# Nanobody substitutions against a spore germination immunoglobulin-like domain

A loop methionine, next to a tryptophan and among several acidic residues, marks the site studied here. The target was a bacterial spore germination immunoglobulin-like domain-containing protein from unclassified Candidatus Peregrinibacteria. All structures and effects came from calculation, and none was measured experimentally.

Target sequence: MNYLFTFFFFTGLLLTSCIPSDGSTNEDIHVFSPQSKSIVAQTFTIEGEARGYWYFEATFPLRIEDKDGHTLLQSYATAQDDWMTEEYVPFTEELSVEVSEDTPSVLILEKSNPSGLPEHAAEIRIPITITPGLSPPNTP

Starting nanobody: EVQLVESGGGLVQAGESLRLSCAASGSTSDILVMGWYRQPPGKQREGVAAISIDGRTAYAESVKGRFAISKANAKNTVYLQMNSLRPEDTAVYYCKVQDGKHFYWGQGTQVTVSS

Modelled complex:
């Protein structure tokens, strides 16, 4: 066997890696940032895309919970384009959570469900750690 | 497999009213959102109004206070009451429906507002 075919096998893995990595997966939503198990500042940006039907009235709910399930933040993500579509629609949101110490947390991106029925509910969960960060003068 | 039947378009004078309706039929098990888009002459299609199954509404800024969206749940029918019509409201109006993960368009109905 020759090593050139091994490199082409890795090309197949690159196609798989086009799907953002997270703590849970759902084909209807992709989170590009933050990555699963990453460390984030108290103010950080989420970026991704979701199928139009993940939104309602151009938004879907999101929240951050600590390891004990307490809600640290409840917010929404807003679609950047027309949301009434089967196609992926991008979102970008700046989130802020005040913590006094490094706080293991879960970012939860919830599908909008105007029906309220369980069969239309969905979510993804992205484990993160929120850090109060370094003091402002500590610039890299 | 959702079919949409639109009605109520026509020619009116500025300041008059029209009521559009759109009935959804076929495999309508999961109607979640019903709404209206319009395409003015020579322009791109734009959203006008939407209503969710739980009754929440949204409007384009250009029509707020003049247009009202409503629905008849038992009939899977959405209405657009268009009051105080202006020449710039002239467009083909399209019904759009979300059924589950799928979106369906109506054929369009012409609304023409003369000065």
């Amino acid at each position: 066997m020759n090593y050139l075919f091994t490199f082409f096998f890795f090309t197949g893995l690159l196609l798989t890696s086009c799907i953002p990595s997270d703590g849970s997966t759902n084909e209807d939503i992709h989170v590009f940032s933050p990555q699963s198990k990453s460390i984030v500042a108290q103010t950080f940006t989420i970026e991704g895309e979701a199928r139009g039907y993940w939104y309602f009235e151009a938004t879907f709910p999101l929240r951050i919970e600590d390891k004990d399930g307490h809600t640290l933040l409840q917010s929404y993500a807003t679609a950047q384009d027309d949301w009434m579509t089967e196609e992926y629609v991008p979102f970008t949101e700046e989130l802020s959570v005040e913590v006094s110490e490094d706080t293991p947390s879960v970012l939860i991106l919830e599908k909008s469900n105007p029906s309220g029925l369980p069969e239309h509910a969905a979510e993804i969960r992205i484990p993160i750690t929120i850090t109060p960060g370094l003091s402002p003068p500590n610039t890299p | 497999e959702v079919q949409l039947v639109e009605s109520g378009g026509g020619l009116v004078q500025a300041g008059e009213s029209l009521r559009l309706s759109c009935a959804a039929s076929g495999s309508t098990s999961d109607i979640l959102v019903m709404g209206w888009y319009r395409q003015p002459p020579g322009k791109q299609r734009e959203g006008v109004a939407a209503i969710s199954i739980d009754g929440r509404t949204a409007y384009a800024e250009s029509v707020k206070g003049r247009f009202a969206i409503s629905k008849a749940n038992a009939k899977n029918t959405v209405y657009l009451q268009m009051n105080s019509l202006r020449p710039e409201d002239t467009a083909v109006y399209y019904c759009k429906v979300q059924d589950g993960k799928h979106f369906y368009w109506g054929q369009g109905t012409q609304v023409t507002v003369s000065s």

Numbering runs sequentially along each chain and follows no antibody scheme. Initially, the nanobody's Val33, Tyr37, Lys96 and Phe103 surrounded the target's Met84, while CDR2 lay against the target's Phe56, Glu57 and Pro114.

## Trial 1: Position 56

Tryptophan was put in place of Arg56 in CDR2, which had packed against the target's Phe56. Predicted binding was stronger, and the substitution was kept. The nanobody shifted, and the indole rested on the target's Glu57, suggesting that a broad ring suited this surface better than a flexible cation.

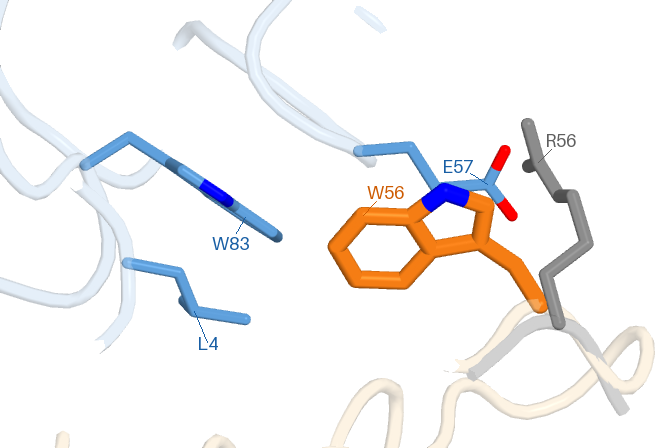
Tryptophan (orange) in place of Arg56 (gray, overlaid on the new pose), with target Glu57 and Trp83 (blue). Here and below, any dashes link polar atoms that lie close in one sampled model; the discussion ignores those that don't recur across predictions.

## Trial 2: Positions 33 and 59

This trial combined alanine in place of Val33 in CDR1 with leucine in place of Tyr59 in CDR2. The valine had touched the target's Phe56, Trp83 and Met84, whereas the tyrosine had no consistent contact. The pair was strongly disfavored by the calculation. No reliable pose emerged, and the two effects could not be separated.

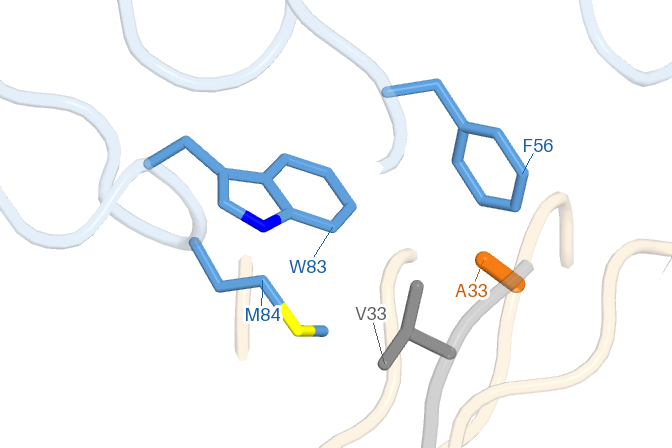
Alanine in place of Val33, with target Phe56, Trp83 and Met84.

## Trial 3: Position 52

Isoleucine was tried in place of Ser52, a CDR2 residue that packed on the target's Phe56 and hydrogen-bonded to its Glu57. The variant was expected to be a much weaker binder and could not be placed with confidence. Lost hydrogen bonding and added bulk were both plausible causes.

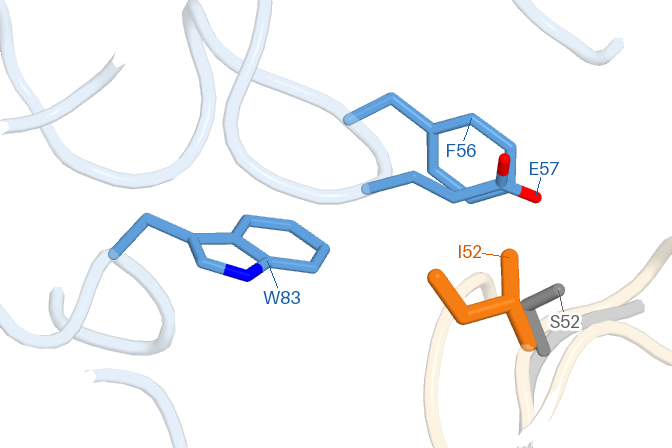
Isoleucine in place of Ser52, overlaid on the earlier pose, with target Phe56, Glu57 and Trp83.

## Trial 4: Position 99

Glutamine went in place of Asp99, a CDR3 residue with no regular target contact. The change was computed to be highly unfavorable, leaving the pose uncertain. The contacts offered no explanation, although the aspartate may have supported the loop's shape.

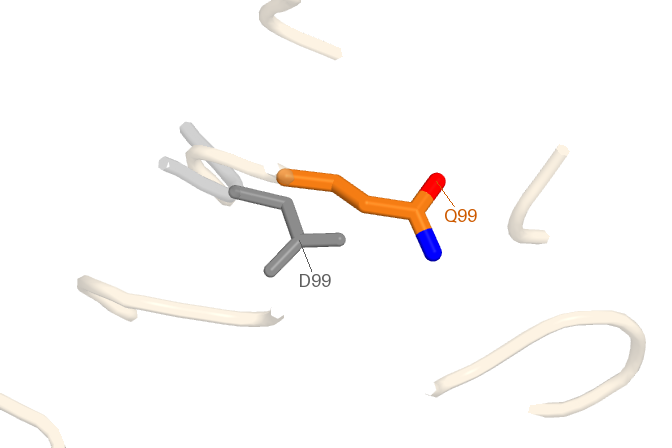
Glutamine in place of Asp99, with no target residue near enough to draw.

## Trial 5: Positions 52 and 100

Threonine in place of Ser52, the hydrogen-bond partner of the target's Glu57, accompanied leucine in place of Gly100 in CDR3, which had grazed the target's Tyr53. Predicted binding was weaker than for the best design so far.

In a shifted pose, Thr52 still touched the target's Phe56 but lost the hydrogen bond, and Leu100 met the target's His120. Hydrogen bonds from the nanobody's Tyr37 to target Asp82 and from its Lys96 to the target's Met84 backbone also disappeared. New packing elsewhere apparently did not compensate.

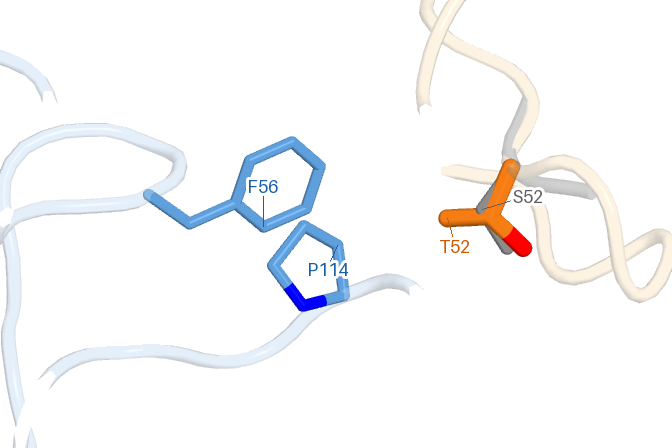
Threonine in place of Ser52, with the old binder overlaid on the new pose and target Phe56 and Pro114 shown.

## Trial 6: Position 52

Tyrosine was placed at Ser52, which adjoined the target's Phe56 and Glu57. The calculation strongly disfavored it and gave no dependable complex. The ring was probably too large to put its hydroxyl where serine's had been.

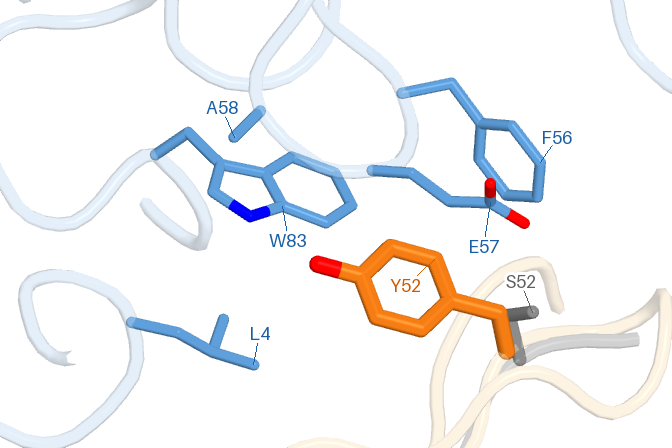
Tyrosine in place of Ser52, overlaid on the earlier pose, with target Phe56, Glu57 and Trp83.

## Trial 7: Positions 50 and 103

Leucine was introduced in place of both Ala50 in CDR2 and Phe103 in CDR3. The alanine had only brushed the target's Met84. The phenylalanine had packed against the target's Tyr53, Met84, Thr85 and Glu86, and its backbone had hydrogen-bonded to Glu86. Predicted binding was far weaker, with no well-defined pose. Either crowding at 50 or loss of the ring could have been responsible.

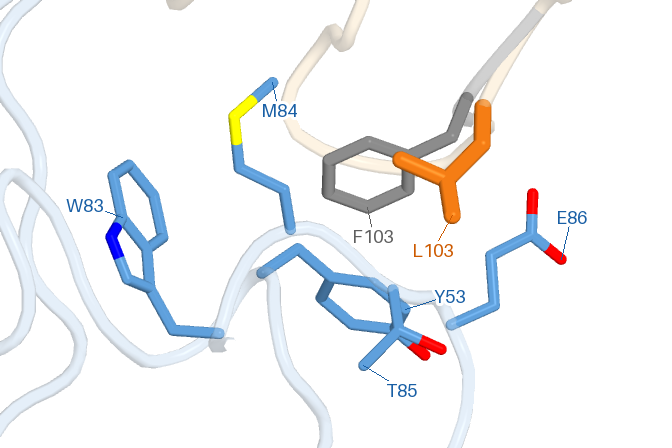
Leucine in place of Phe103, overlaid on the earlier pose, with target Tyr53, Met84, Thr85 and Glu86.

## Trial 8: Position 100

Leucine in place of Gly100, at the edge of the target's Tyr53, was next tested alone. It was computed to be very unfavorable, and the pose was unresolved. The loop may have needed glycine's backbone freedom, though why adding Thr52 had softened the penalty was unclear.

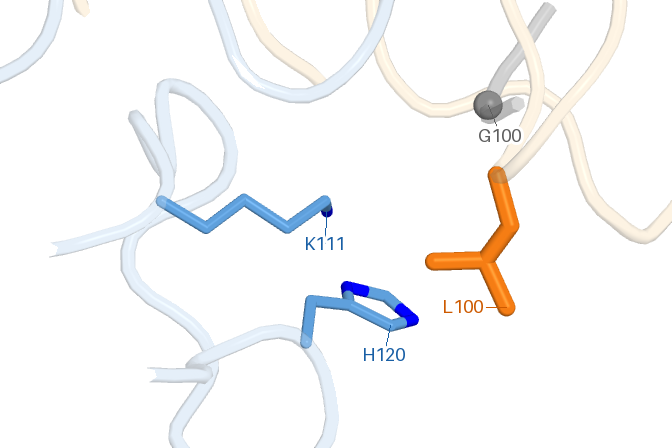
Leucine in place of Gly100, with target Lys111 and His120.

## Trial 9: Positions 33 and 58

Alanine in place of Val33 was now paired with glutamate in place of the nanobody's Ala58. The valine had contacted the target's Phe56, Trp83 and Met84, while this CDR2 alanine no longer had a steady partner. The calculation favored the pair, which became the best design so far.

The pose moved, leaving Ala33 on the target's Met84 and Glu58 just reaching its Trp83. A smaller residue at 33 may have let the nanobody reseat, but neither substitution could be credited alone. The contrast with trial 2 showed that Ala33's outcome depended on the accompanying change.

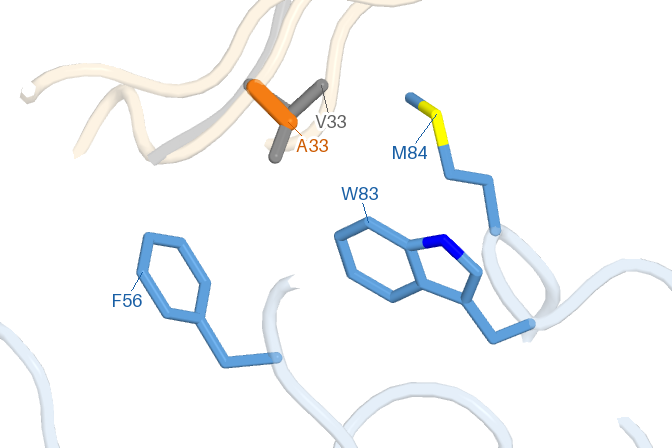
Alanine in place of Val33, with target Phe56, Trp83 and Met84.

## Trial 10: Positions 33 and 98

Tyrosine in place of Ala33, which sat on the target's Met84, was combined with arginine in place of Gln98, a CDR3 residue in slight contact with the target's Tyr53 and Trp83. This design was expected to be a far weaker binder, and its placement was unreliable. Either larger side chain might have crowded the interface.

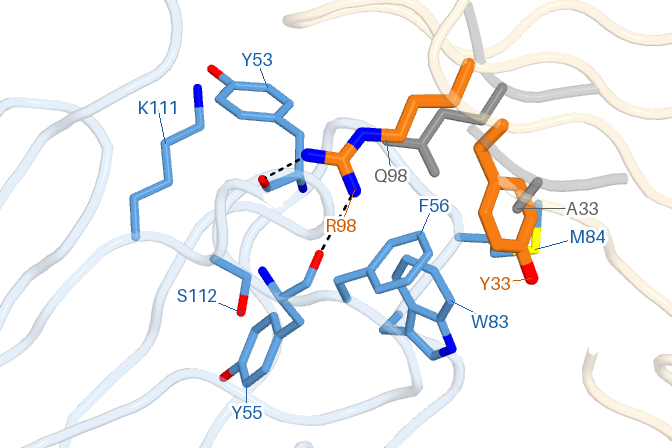
Tyrosine in place of Ala33 and arginine in place of Gln98, with target Tyr53, Phe56, Trp83 and Met84.

## Trial 11: Position 103

Tyrosine in place of Phe103 added a hydroxyl to the ring lying against the target's Tyr53, Met84, Thr85 and Glu86. Predicted binding was much weaker, and no credible pose was found. The site may have lacked room or a partner for the polar group.

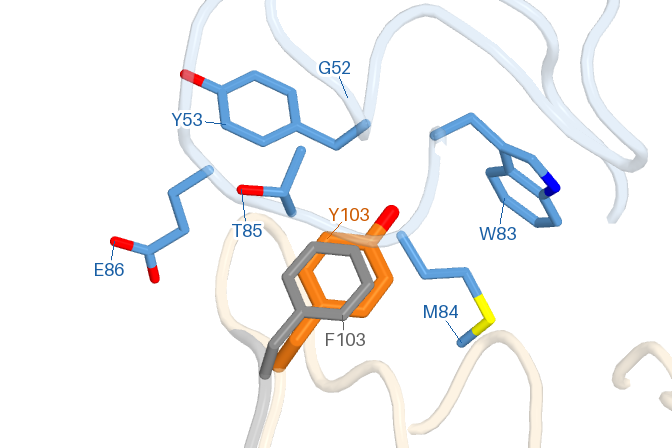
Tyrosine in place of Phe103, with target Tyr53, Met84, Thr85 and Glu86.

## Trial 12: Position 103

Leucine in place of Phe103, whose ring spanned the target's Tyr53 and Met84 to Glu86, was then examined alone. It was heavily disfavored by the calculation, with no trustworthy pose. Together with the tyrosine result, this suggested a need for a flat, nonpolar ring.

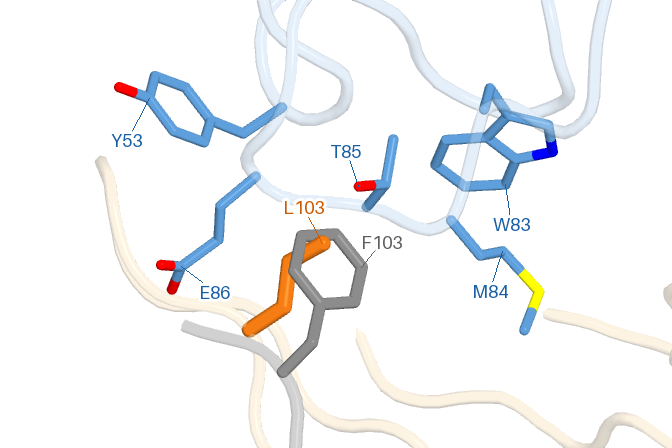
Leucine in place of Phe103, with target Tyr53, Met84, Thr85 and Glu86.

## Trial 13: Position 54

Phenylalanine was put in place of Asp54 in CDR2, whose negative charge lay close to the target's Glu57. The substitution was computed to be favorable and was carried forward. The ring packed on the target's Phe56 and Pro114, and the nanobody's Trp56 gained contacts with the target's Ala58 and Trp83. Relief of charge repulsion and added hydrophobic packing probably both contributed.

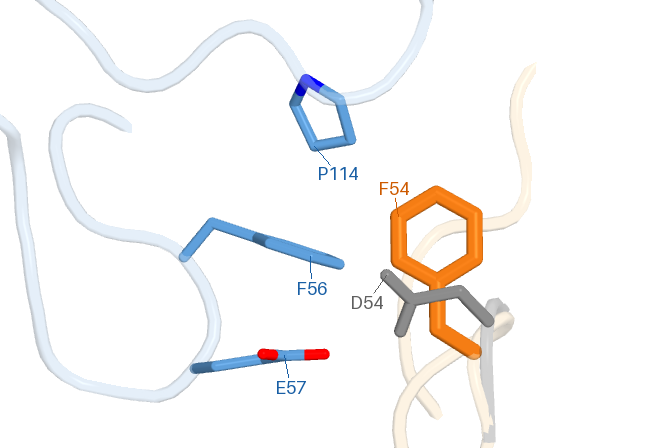
Phenylalanine in place of Asp54, with target Phe56, Glu57 and Pro114.

## Trial 14: Position 56

Glycine in place of Trp56 removed the side chain covering the target's Glu57, Ala58 and Trp83. The variant was expected to be a weaker binder. Glycine only skimmed Glu57, and a hydrogen bond gained between the nanobody's Asp30 and the target's His120 apparently could not offset the lost packing.

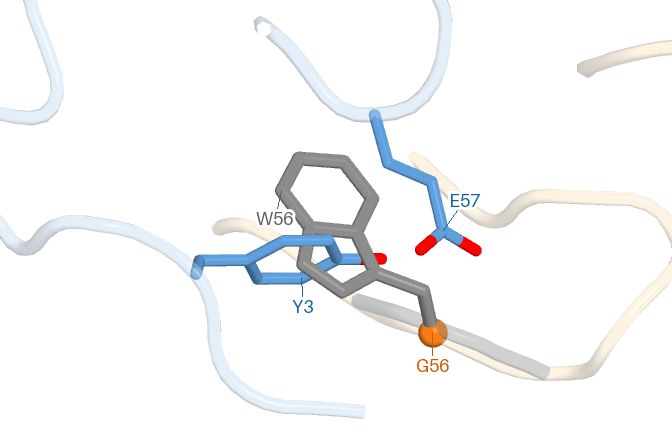
Glycine in place of Trp56, with the old binder overlaid on the new pose and target Tyr3 and Glu57 shown.

## Trial 15: Positions 52 and 100

Glycine in place of Ser52 was paired with serine in place of Gly100. Ser52 had packed on the target's Phe56 and Glu57 and hydrogen-bonded to the latter, while Gly100 had lightly touched the target's Tyr53. Predicted binding was far weaker, and the pose was indeterminate. Removing the hydroxyl or stiffening CDR3 could each have explained this.

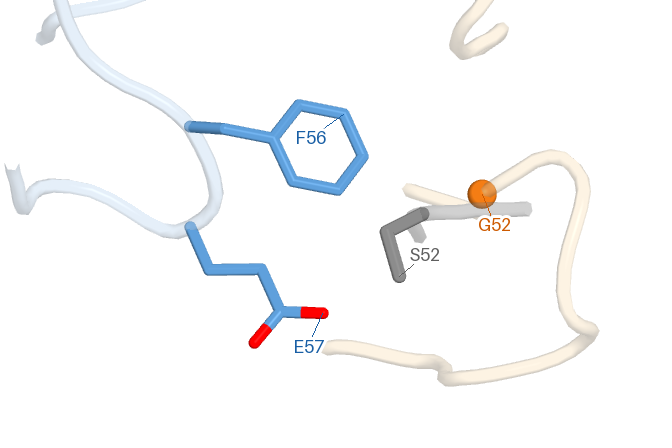
Glycine in place of Ser52, with target Phe56 and Glu57.

## Final design and interface preferences

The best design came from trial 13 and differed from the start by Ala33, Phe54, Trp56 and Glu58. Its predicted binding was far stronger than the starting nanobody's, and its interface was modelled with moderate confidence.

Final nanobody: EVQLVESGGGLVQAGESLRLSCAASGSTSDILAMGWYRQPPGKQREGVAAISIFGWTEYAESVKGRFAISKANAKNTVYLQMNSLRPEDTAVYYCKVQDGKHFYWGQGTQVTVSS

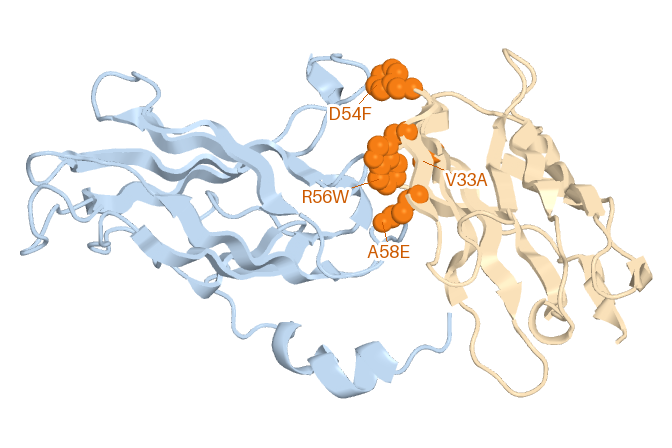
The final complex, with the target pale blue, the nanobody pale orange and the substituted side chains as orange spheres.

The predictions favored aromatic side chains at three nanobody positions: Phe103 against the target's Tyr53 and Met84 to Glu86, Phe54 against its Phe56 and Pro114, and Trp56 over its Glu57, Ala58 and Trp83. They also favored a small hydrogen-bonding serine at 52 and glycine at 100. Alanine at 33 was favored only alongside Glu58.

Polar contacts completed the modelled interface. The nanobody's Tyr37, Lys96 and His102 hydrogen-bonded to the target's Asp82, Met84 backbone and Glu86, respectively, and its Lys101 formed a salt bridge with target Asp28. These four positions were never varied.

The calculations argued against aspartate at 54 near the target's Glu57, added bulk at 52 or 100, glycine at 56, and leucine or tyrosine at 103. They also favored retaining Asp99, despite its lack of steady contact with the target.